# Exploring a nanobody interface on a DUF3349 protein

The target is a DUF3349 domain-containing protein from Limnothrix, and the sequence used here may be just one domain of it.

Target sequence: MLLPPAIRDYVKAQFPIEQQETVLGILVNYPQDPAATAHTEQVLMAALTLAGGNLGQLKAYVEVAIEDEAELLGWAAAEGMHP

Starting binder, a 116-residue nanobody: EVQLVESGGGLVQAGGSLRLSCAASGSISSIRTIGWYRQAPGKQRVVVASIYSDGRILYSNSVKGRFTISRDNAKNTVYLQMNSLKPEDTAVYYCWLRDEYGNKYWGQGTQVTVSS

Computed backbone of the complex, before any changes:
């Protein structure tokens, strides 16, 4: 999967350089619905924003999203994030 | 059918503590997610803390370090220990769970009021 520039730019800006390949790998391997590409991008950006540059937190939020994307977006709303 | 009943709310001064409890009753052989939401006056109901099926615990940033979610050994009761309370924590707190089939259940809520 090709990641959008917004996601790649966020990873470059917010995660330590030594973790960036791992972060991108997590996002590339995220389950995709080809009929809902824009929704998936919204979910991944929300997970990245919630993680705040912390790899462990990113892994935790990505697992939430894998179980229920609406729940992940609810976490983002709780923080006042509107990706 | 699952019923959730919250308790432990009340009035407390800023800096104080409260412990909320949520008792789940009915046929709850497996819980996928259990947690707490809150709704401040005039605001949307938002997540505070959750325990997931793999044991992961997540907190909103506004409560991280001050609140602790836990559950008992029988997993029929979930708790929210709230320390260092602030006026902005004033809300109705709702217990919530998702079962193994994806069904969601909500409690009726318990009021927490933090005075300055």
């Amino acid at each position: 999967m090709l990641l959008p520039p917004a996601i790649r730019d966020y990873v470059k800006a917010q995660f330590p350089i030594e973790q960036q390949e791992t972060v991108l790998g997590i996002l590339v391997n995220y389950p995709q619905d080809p009929a809902a590409t824009a929704h998936t991008e919204q979910v991944l950006m929300a997970a990245l924003t919630l993680a705040g540059g912390n790899l462990g937190q990113l892994k935790a939020y990505v697992e939430v999203a894998i179980e229920d994307e609406a729940e992940l977006l609810g976490w983002a709303a709780a923080e006042g994030m509107h990706p | 059918e699952v019923q959730l009943v919250e308790s432990g709310g009340g009035l407390v001064q800023a800096g104080g503590s409260l412990r909320l409890s949520c008792a789940a009753s009915g046929s709850i052989s497996s819980i996928r997610t259990i947690g707490w939401y809150r709704q401040a006056p005039g605001k949307q109901r938002v997540v505070v803390a959750s325990i997931y099926s793999d044991g992961r615990i997540l907190y909103s940033n506004s409560v991280k370090g001050r609140f602790t979610i836990s559950r008992d050994n029988a997993k029929n009761t979930v708790y929210l220990q709230m320390n260092s309370l602030k006026p902005e924590d004033t809300a109705v707190y709702y217990c919530w769970l998702r079962d193994e089939y994806g069904n969601k259940y909500w409690g009726q809520g318990t009021q927490v009021t933090v005075s300055s």

The site is mostly helical. Target residues A60, Y61, V64, W75 and A78 offer nonpolar surface, while E63, E67, E71, E79 and the loop residue D68 supply negative charge. Numbering runs sequentially along each chain, with no antibody scheme.

At the start, the binder's CDR2 loop covers the nonpolar patch with Y52, R56 and L58. From CDR3, R98 and K104 pair with target D68, while framework residues V46, V47 and N61 meet target A78, W75 and E79, respectively.

Every structure and every effect on binding here is computed by a prediction model, not measured. Each variant is built from the running best and compared with it.

## 1. L to F at position 58

With L to F at position 58, predicted binding drops. The binder's L58 rests against the target's aromatic Y61 and W75. Phenylalanine is also hydrophobic, but larger and stiffer, and the model cannot place this variant reliably. The starting design remains the running best.

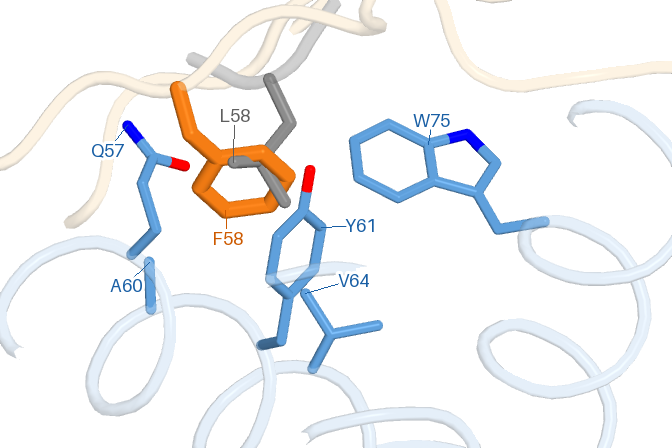
L to F at binder position 58, with the old side chain gray, the new one orange, and target Q57, A60, Y61, V64 and W75 blue. The close-ups each come from a single predicted structure, whose polar contacts are dashed; the description keeps to bonds found in a majority of the models.

## 2. S to Y at position 53

The variant with S to Y at position 53 is predicted to outperform the running best. Both side chains only graze target E67 from CDR2, but binder R98 gains a salt bridge to that glutamate, so the benefit may be indirect. Y53 is carried forward.

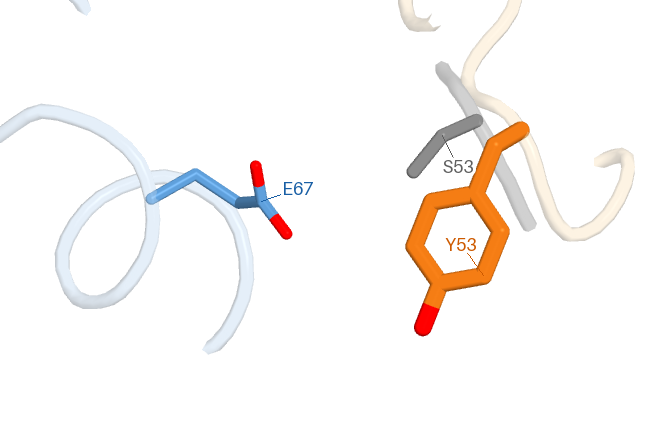
S to Y at binder position 53, with target E67.

## 3. Y to R at position 53

My guess from the model is that Y to R at position 53 weakens binding. A positive charge near target E67 sounds attractive, yet the arginine finds no lasting contact, and binder R98 loses its bridge to E67. Y53 stays.

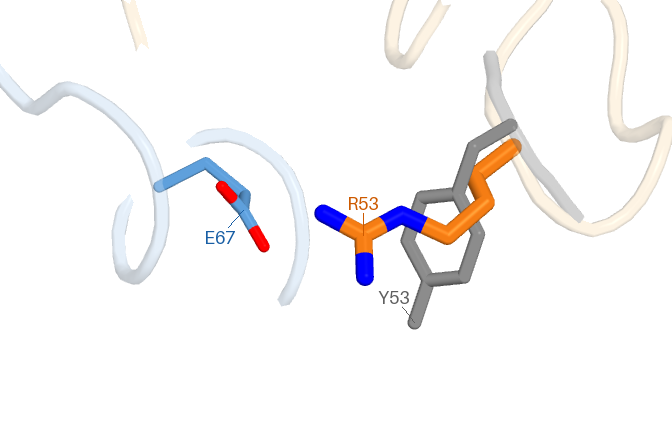
Y to R at binder position 53, with target E67.

## 4. L to V at position 58

As for L to V at position 58, the binder is expected to bind far worse, and its placement becomes uncertain. Valine is shorter than leucine and may fail to reach target Y61 and W75. L58 is kept.

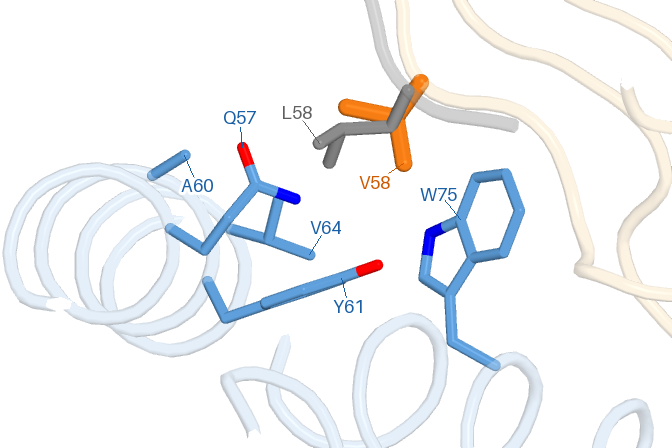
L to V at binder position 58, with target Y61, W75 and their neighbors.

## 5. R to H at position 32

Versus the running best, the variant with R to H at position 32 is predicted to bind about equally well. In CDR1, R32 lies against target E67 and forms a salt bridge with it. Histidine keeps the contact without the bridge, suggesting that this charge pair is dispensable. With nothing gained, R32 stays.

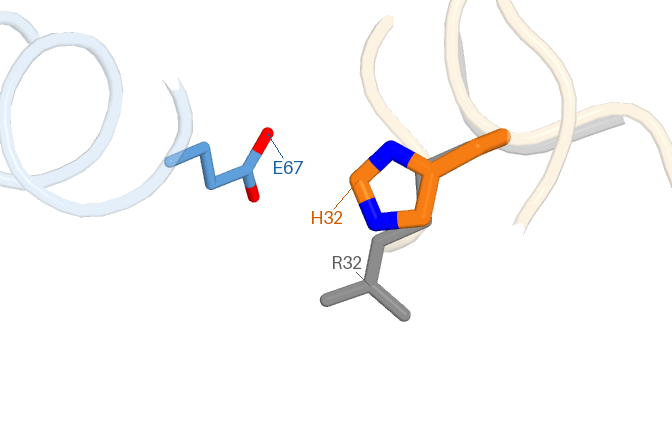
R to H at binder position 32, with target E67.

## 6. L to F at position 58

Given L to F at position 58, now alongside Y53, computed binding falls. This time the ring has a clear placement, touching target A60 and V64 as well as leucine's partners, Y61 and W75. Touching more residues need not mean fitting better, and L58 remains.

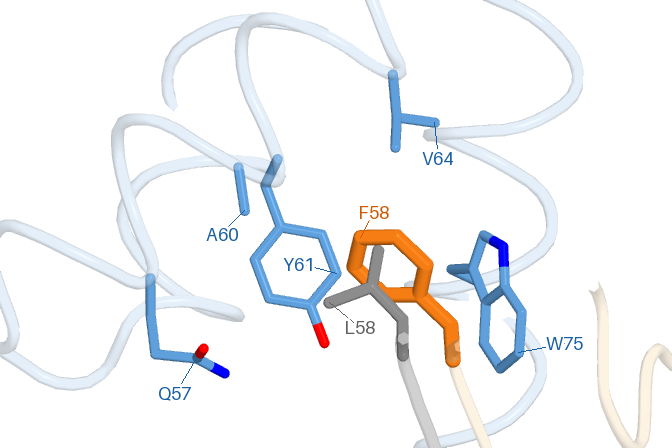
L to F at binder position 58, with target A60, Y61, V64 and W75.

## 7. Y to W at position 59

With Y to W at position 59, the binder is predicted to fall far short of the running best. Y59, in CDR2, only brushes target Y61 and W75, yet the tryptophan variant has no dependable binding arrangement. Perhaps the larger ring disturbs the neighboring interface. Y59 stays.

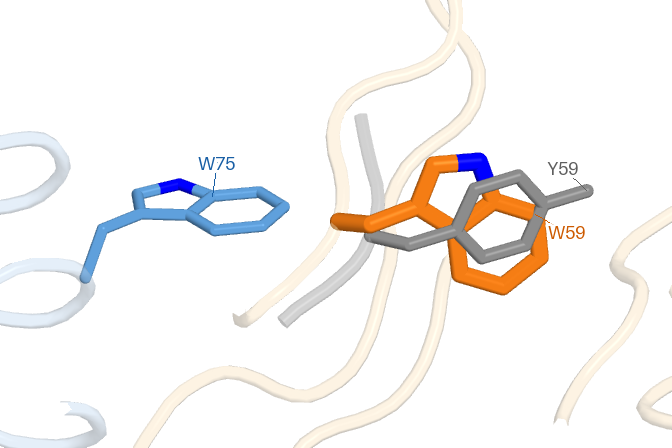
Y to W at binder position 59, with target W75.

## 8. W to R at position 96

The model suggests that W to R at position 96 greatly strengthens binding. This CDR3 tryptophan presses a largely nonpolar ring against target E71. Arginine forms a salt bridge there instead, and giving the carboxylate a charged partner plausibly explains the gain. R96 joins Y53 in the running best.

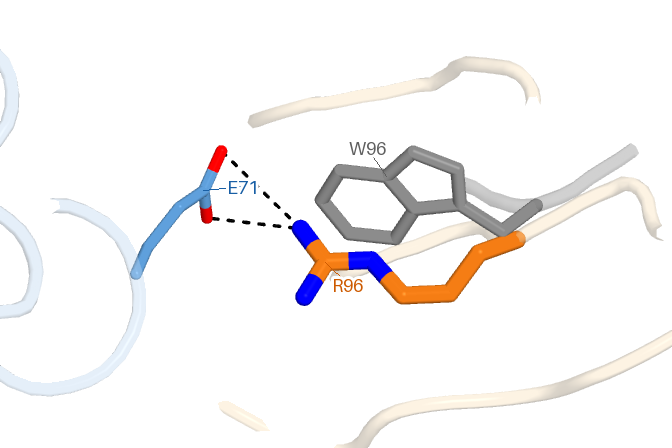
W to R at binder position 96, with target E71.

## 9. T to R at position 33

For T to R at position 33, predicted binding ends up far worse. T33, in CDR1, just skims target E71, and with arginine the model settles on no trustworthy complex. The long side chain may lack room, or crowd the positive charge of binder R96. The change is dropped.

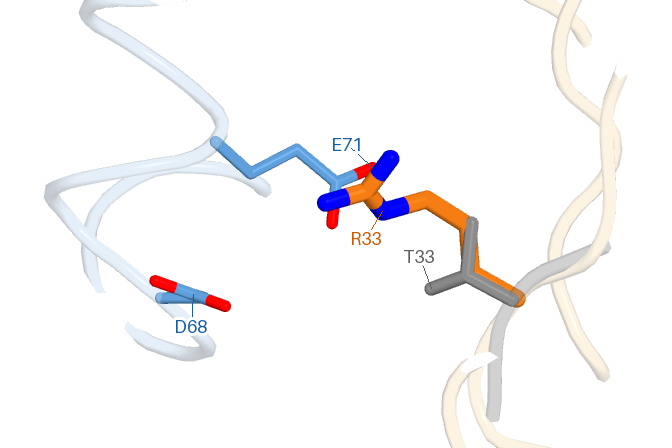
T to R at binder position 33, laid onto the earlier design's pose, with target D68 and E71.

## 10. Y to S at position 53

Against the running best, the variant with Y to S at position 53 is probably the weaker binder, going by the model. Y53 now lies firmly against target E67, which serine hardly reaches. This reversal suggests that the ring still helps with R96 present, so it stays.

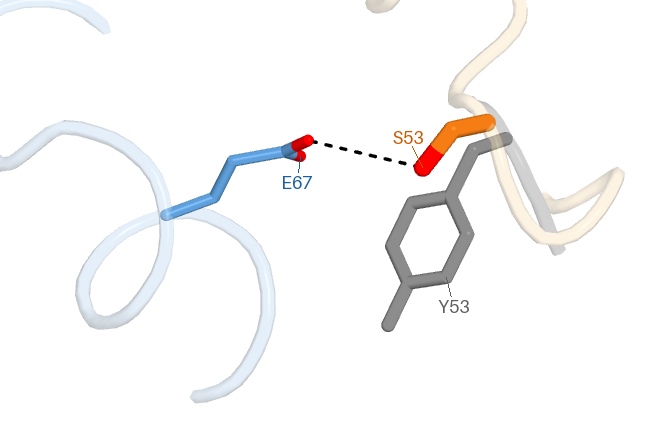
Y to S at binder position 53, with target E67.

## 11. S to Y at position 50

With S to Y at position 50, modelled binding drops sharply. This small CDR2 residue makes only glancing contact with target E71 and W75. The tyrosine variant cannot be positioned with confidence, possibly because the ring overfills the gap. S50 is retained.

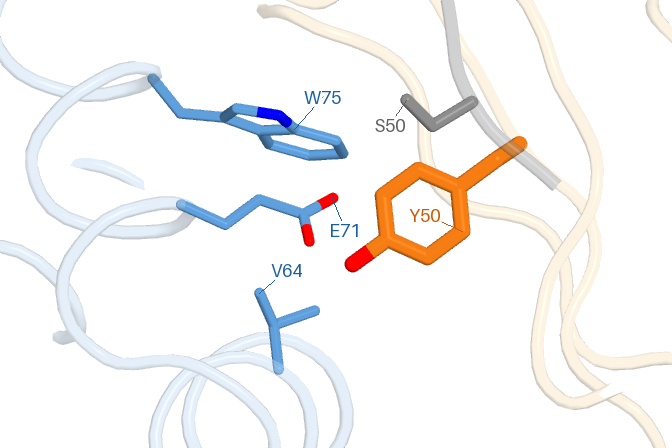
S to Y at binder position 50, with target V64, E71 and W75.

## 12. Y to H at position 59

The variant with Y to H at position 59 is predicted to perform like the running best. Histidine keeps the same faint contact with target Y61 and W75. The position seems to accept a smaller ring, though not tryptophan's larger one. Y59 remains.

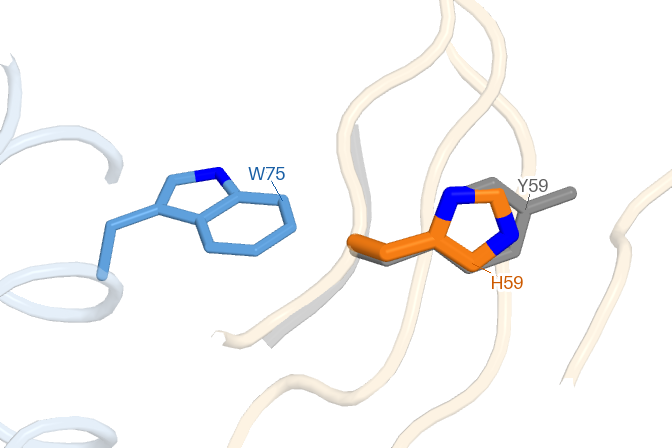
Y to H at binder position 59, with target W75.

## 13. K to L at position 104

My reading of the prediction is that K to L at position 104 weakens binding. K104 forms a salt bridge with target D68, whereas uncharged leucine holds no consistent contact. That charge pair appears to matter, and K104 is kept.

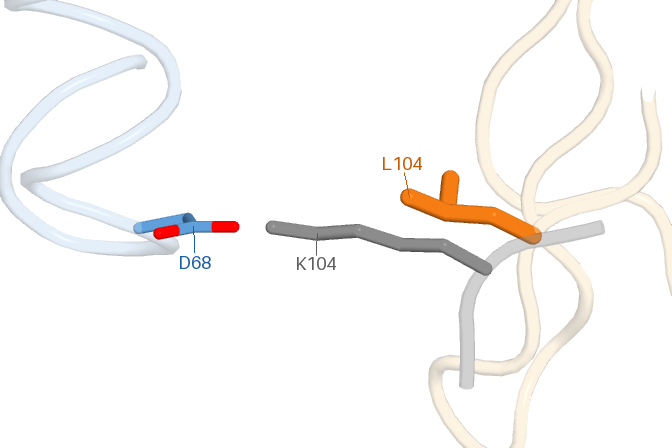
K to L at binder position 104, with target D68.

## 14. L to I at position 58

As for L to I at position 58, the binder is expected to bind worse. Isoleucine has the same size and touches the same target residues, Y61 and W75, so the contacts do not explain the loss. Its branch nearer the backbone may fit less comfortably. L58 stays.

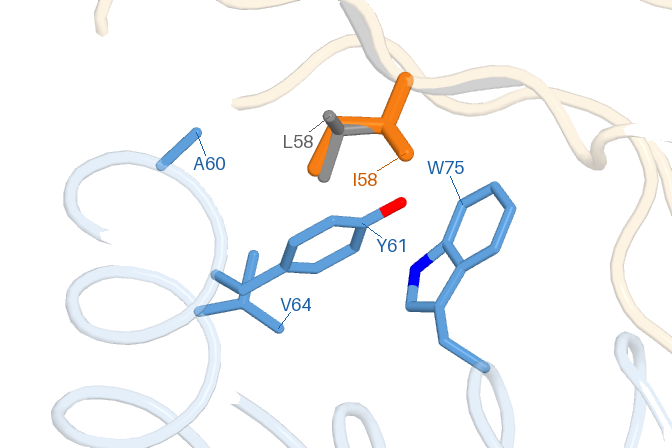
L to I at binder position 58, with target A60, Y61, V64 and W75.

## 15. L to F at position 58

Versus the running best, which now includes R96, L to F at position 58 gives a much weaker predicted binder. The ring again spreads onto target A60 and V64, while binder R56 stops resting against A60. Phenylalanine may be crowding its neighbor, and leucine is retained.

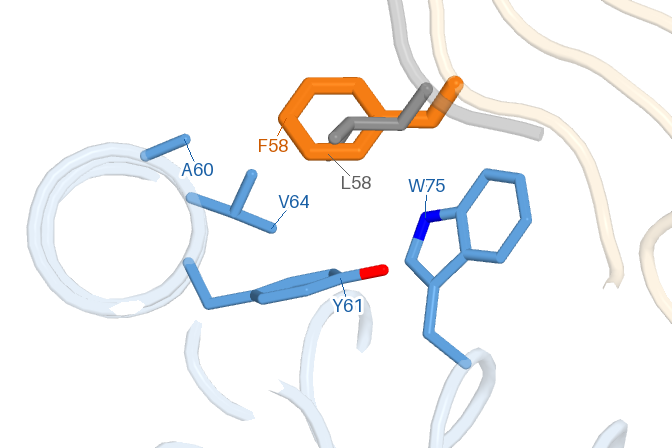
L to F at binder position 58, with target A60, Y61, V64 and W75.

## 16. Y to M at position 52

Given Y to M at position 52, computed binding falls steeply. Y52 lies against target V64 and E71 and hydrogen bonds to E71 and W75. Methionine loses those bonds and sits by A60 and E63 instead.

The interface shifts around it. Binder Y37 gains a hydrogen bond to E71 and L58 meets A60, but R56 loses its bond to the A60 backbone, and binder D54 approaches the like-charged E63. Y52 stays.

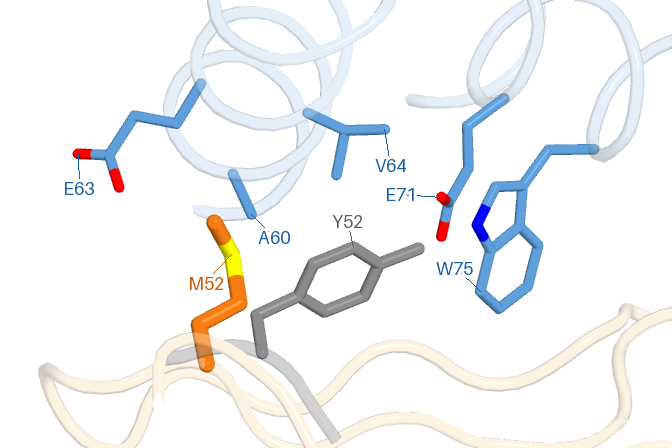
Y to M at binder position 52, with target A60, E63, V64, E71 and W75.

## 17. T to A at position 33

The variant with T to A at position 33 is predicted to beat the running best. Both residues make only marginal contact with target E71, so the contacts offer no explanation. Since arginine fares badly here, a smaller side chain may simply leave useful room. A33 is carried forward.

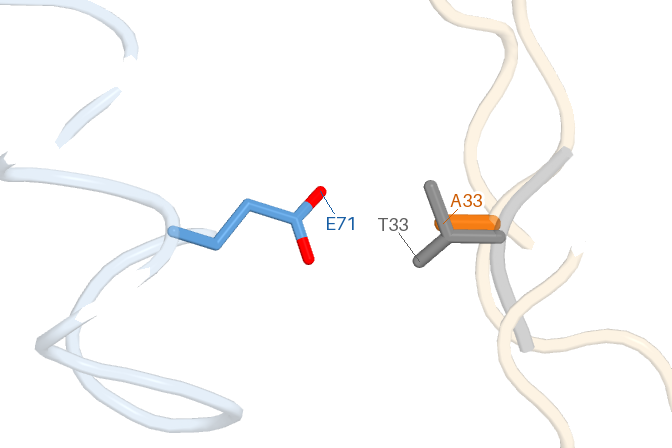
T to A at binder position 33, with target E71.

## 18. Y to V at position 52

The model indicates that Y to V at position 52 greatly weakens binding. Valine lacks tyrosine's hydrogen bonds and only brushes target A60 and V64. Binder S50 settles against W75, but Y53 leaves E67. Binder R56 loses its hold on E63 and the A60 backbone, landing by the target's like-charged K59. As with methionine, the rearrangement suggests that Y52 anchors CDR2, and it is kept.

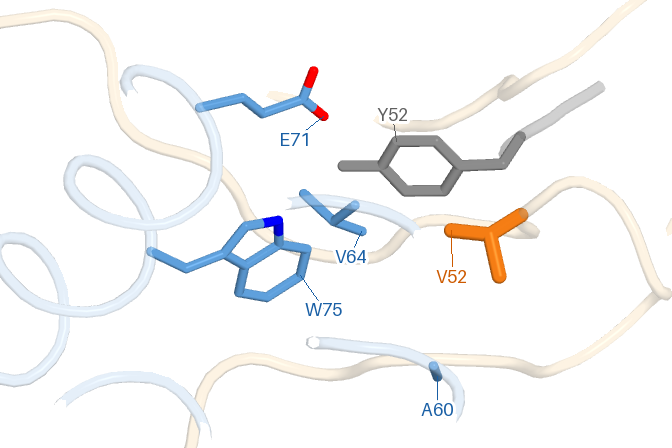
Y to V at binder position 52, with target A60, V64, E71 and W75.

## What this target wants from a binder

The best design overall carries S to Y at position 53, W to R at position 96 and T to A at position 33. It is predicted to bind far better than the start, with a confidently modelled interface.

Final sequence: EVQLVESGGGLVQAGGSLRLSCAASGSISSIRAIGWYRQAPGKQRVVVASIYYDGRILYSNSVKGRFTISRDNAKNTVYLQMNSLKPEDTAVYYCRLRDEYGNKYWGQGTQVTVSS

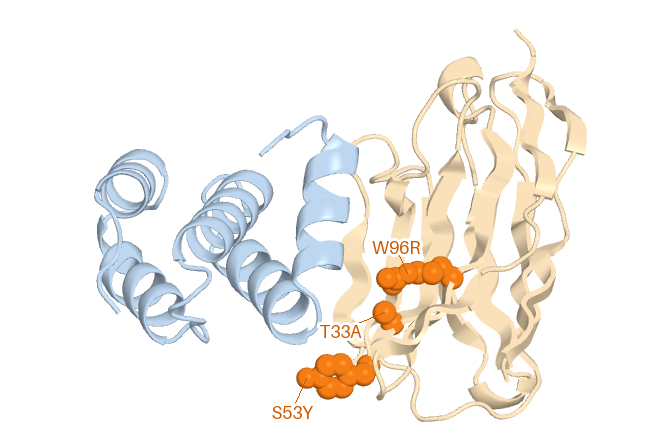
The final complex, with the target pale blue, the binder pale orange and side chains that differ from the start as orange spheres.

The predictions favor well-placed positive charge facing the target's acidic cluster. Binder R96 pairs with E71, K104 with D68, and R98 with E67, D68 and E71. R32 also pairs with E67, though histidine does about as well.

In CDR2, they favor tyrosine at 52 for its ring and hydrogen bonds, tyrosine at 53 against target E67, and leucine at 58 against Y61 and W75. Binder R56, V46, V47 and N61 also hold the interface, although no variant tests them.

Near target E71, the model prefers small side chains at binder positions 33 and 50. It disfavors arginine at 33 or 53, tyrosine at 50, tryptophan at 59, leucine at 104, and every replacement tried for Y52 or L58. Even on this acidic surface, added positive charge is predicted to help only where it fits and reaches a partner.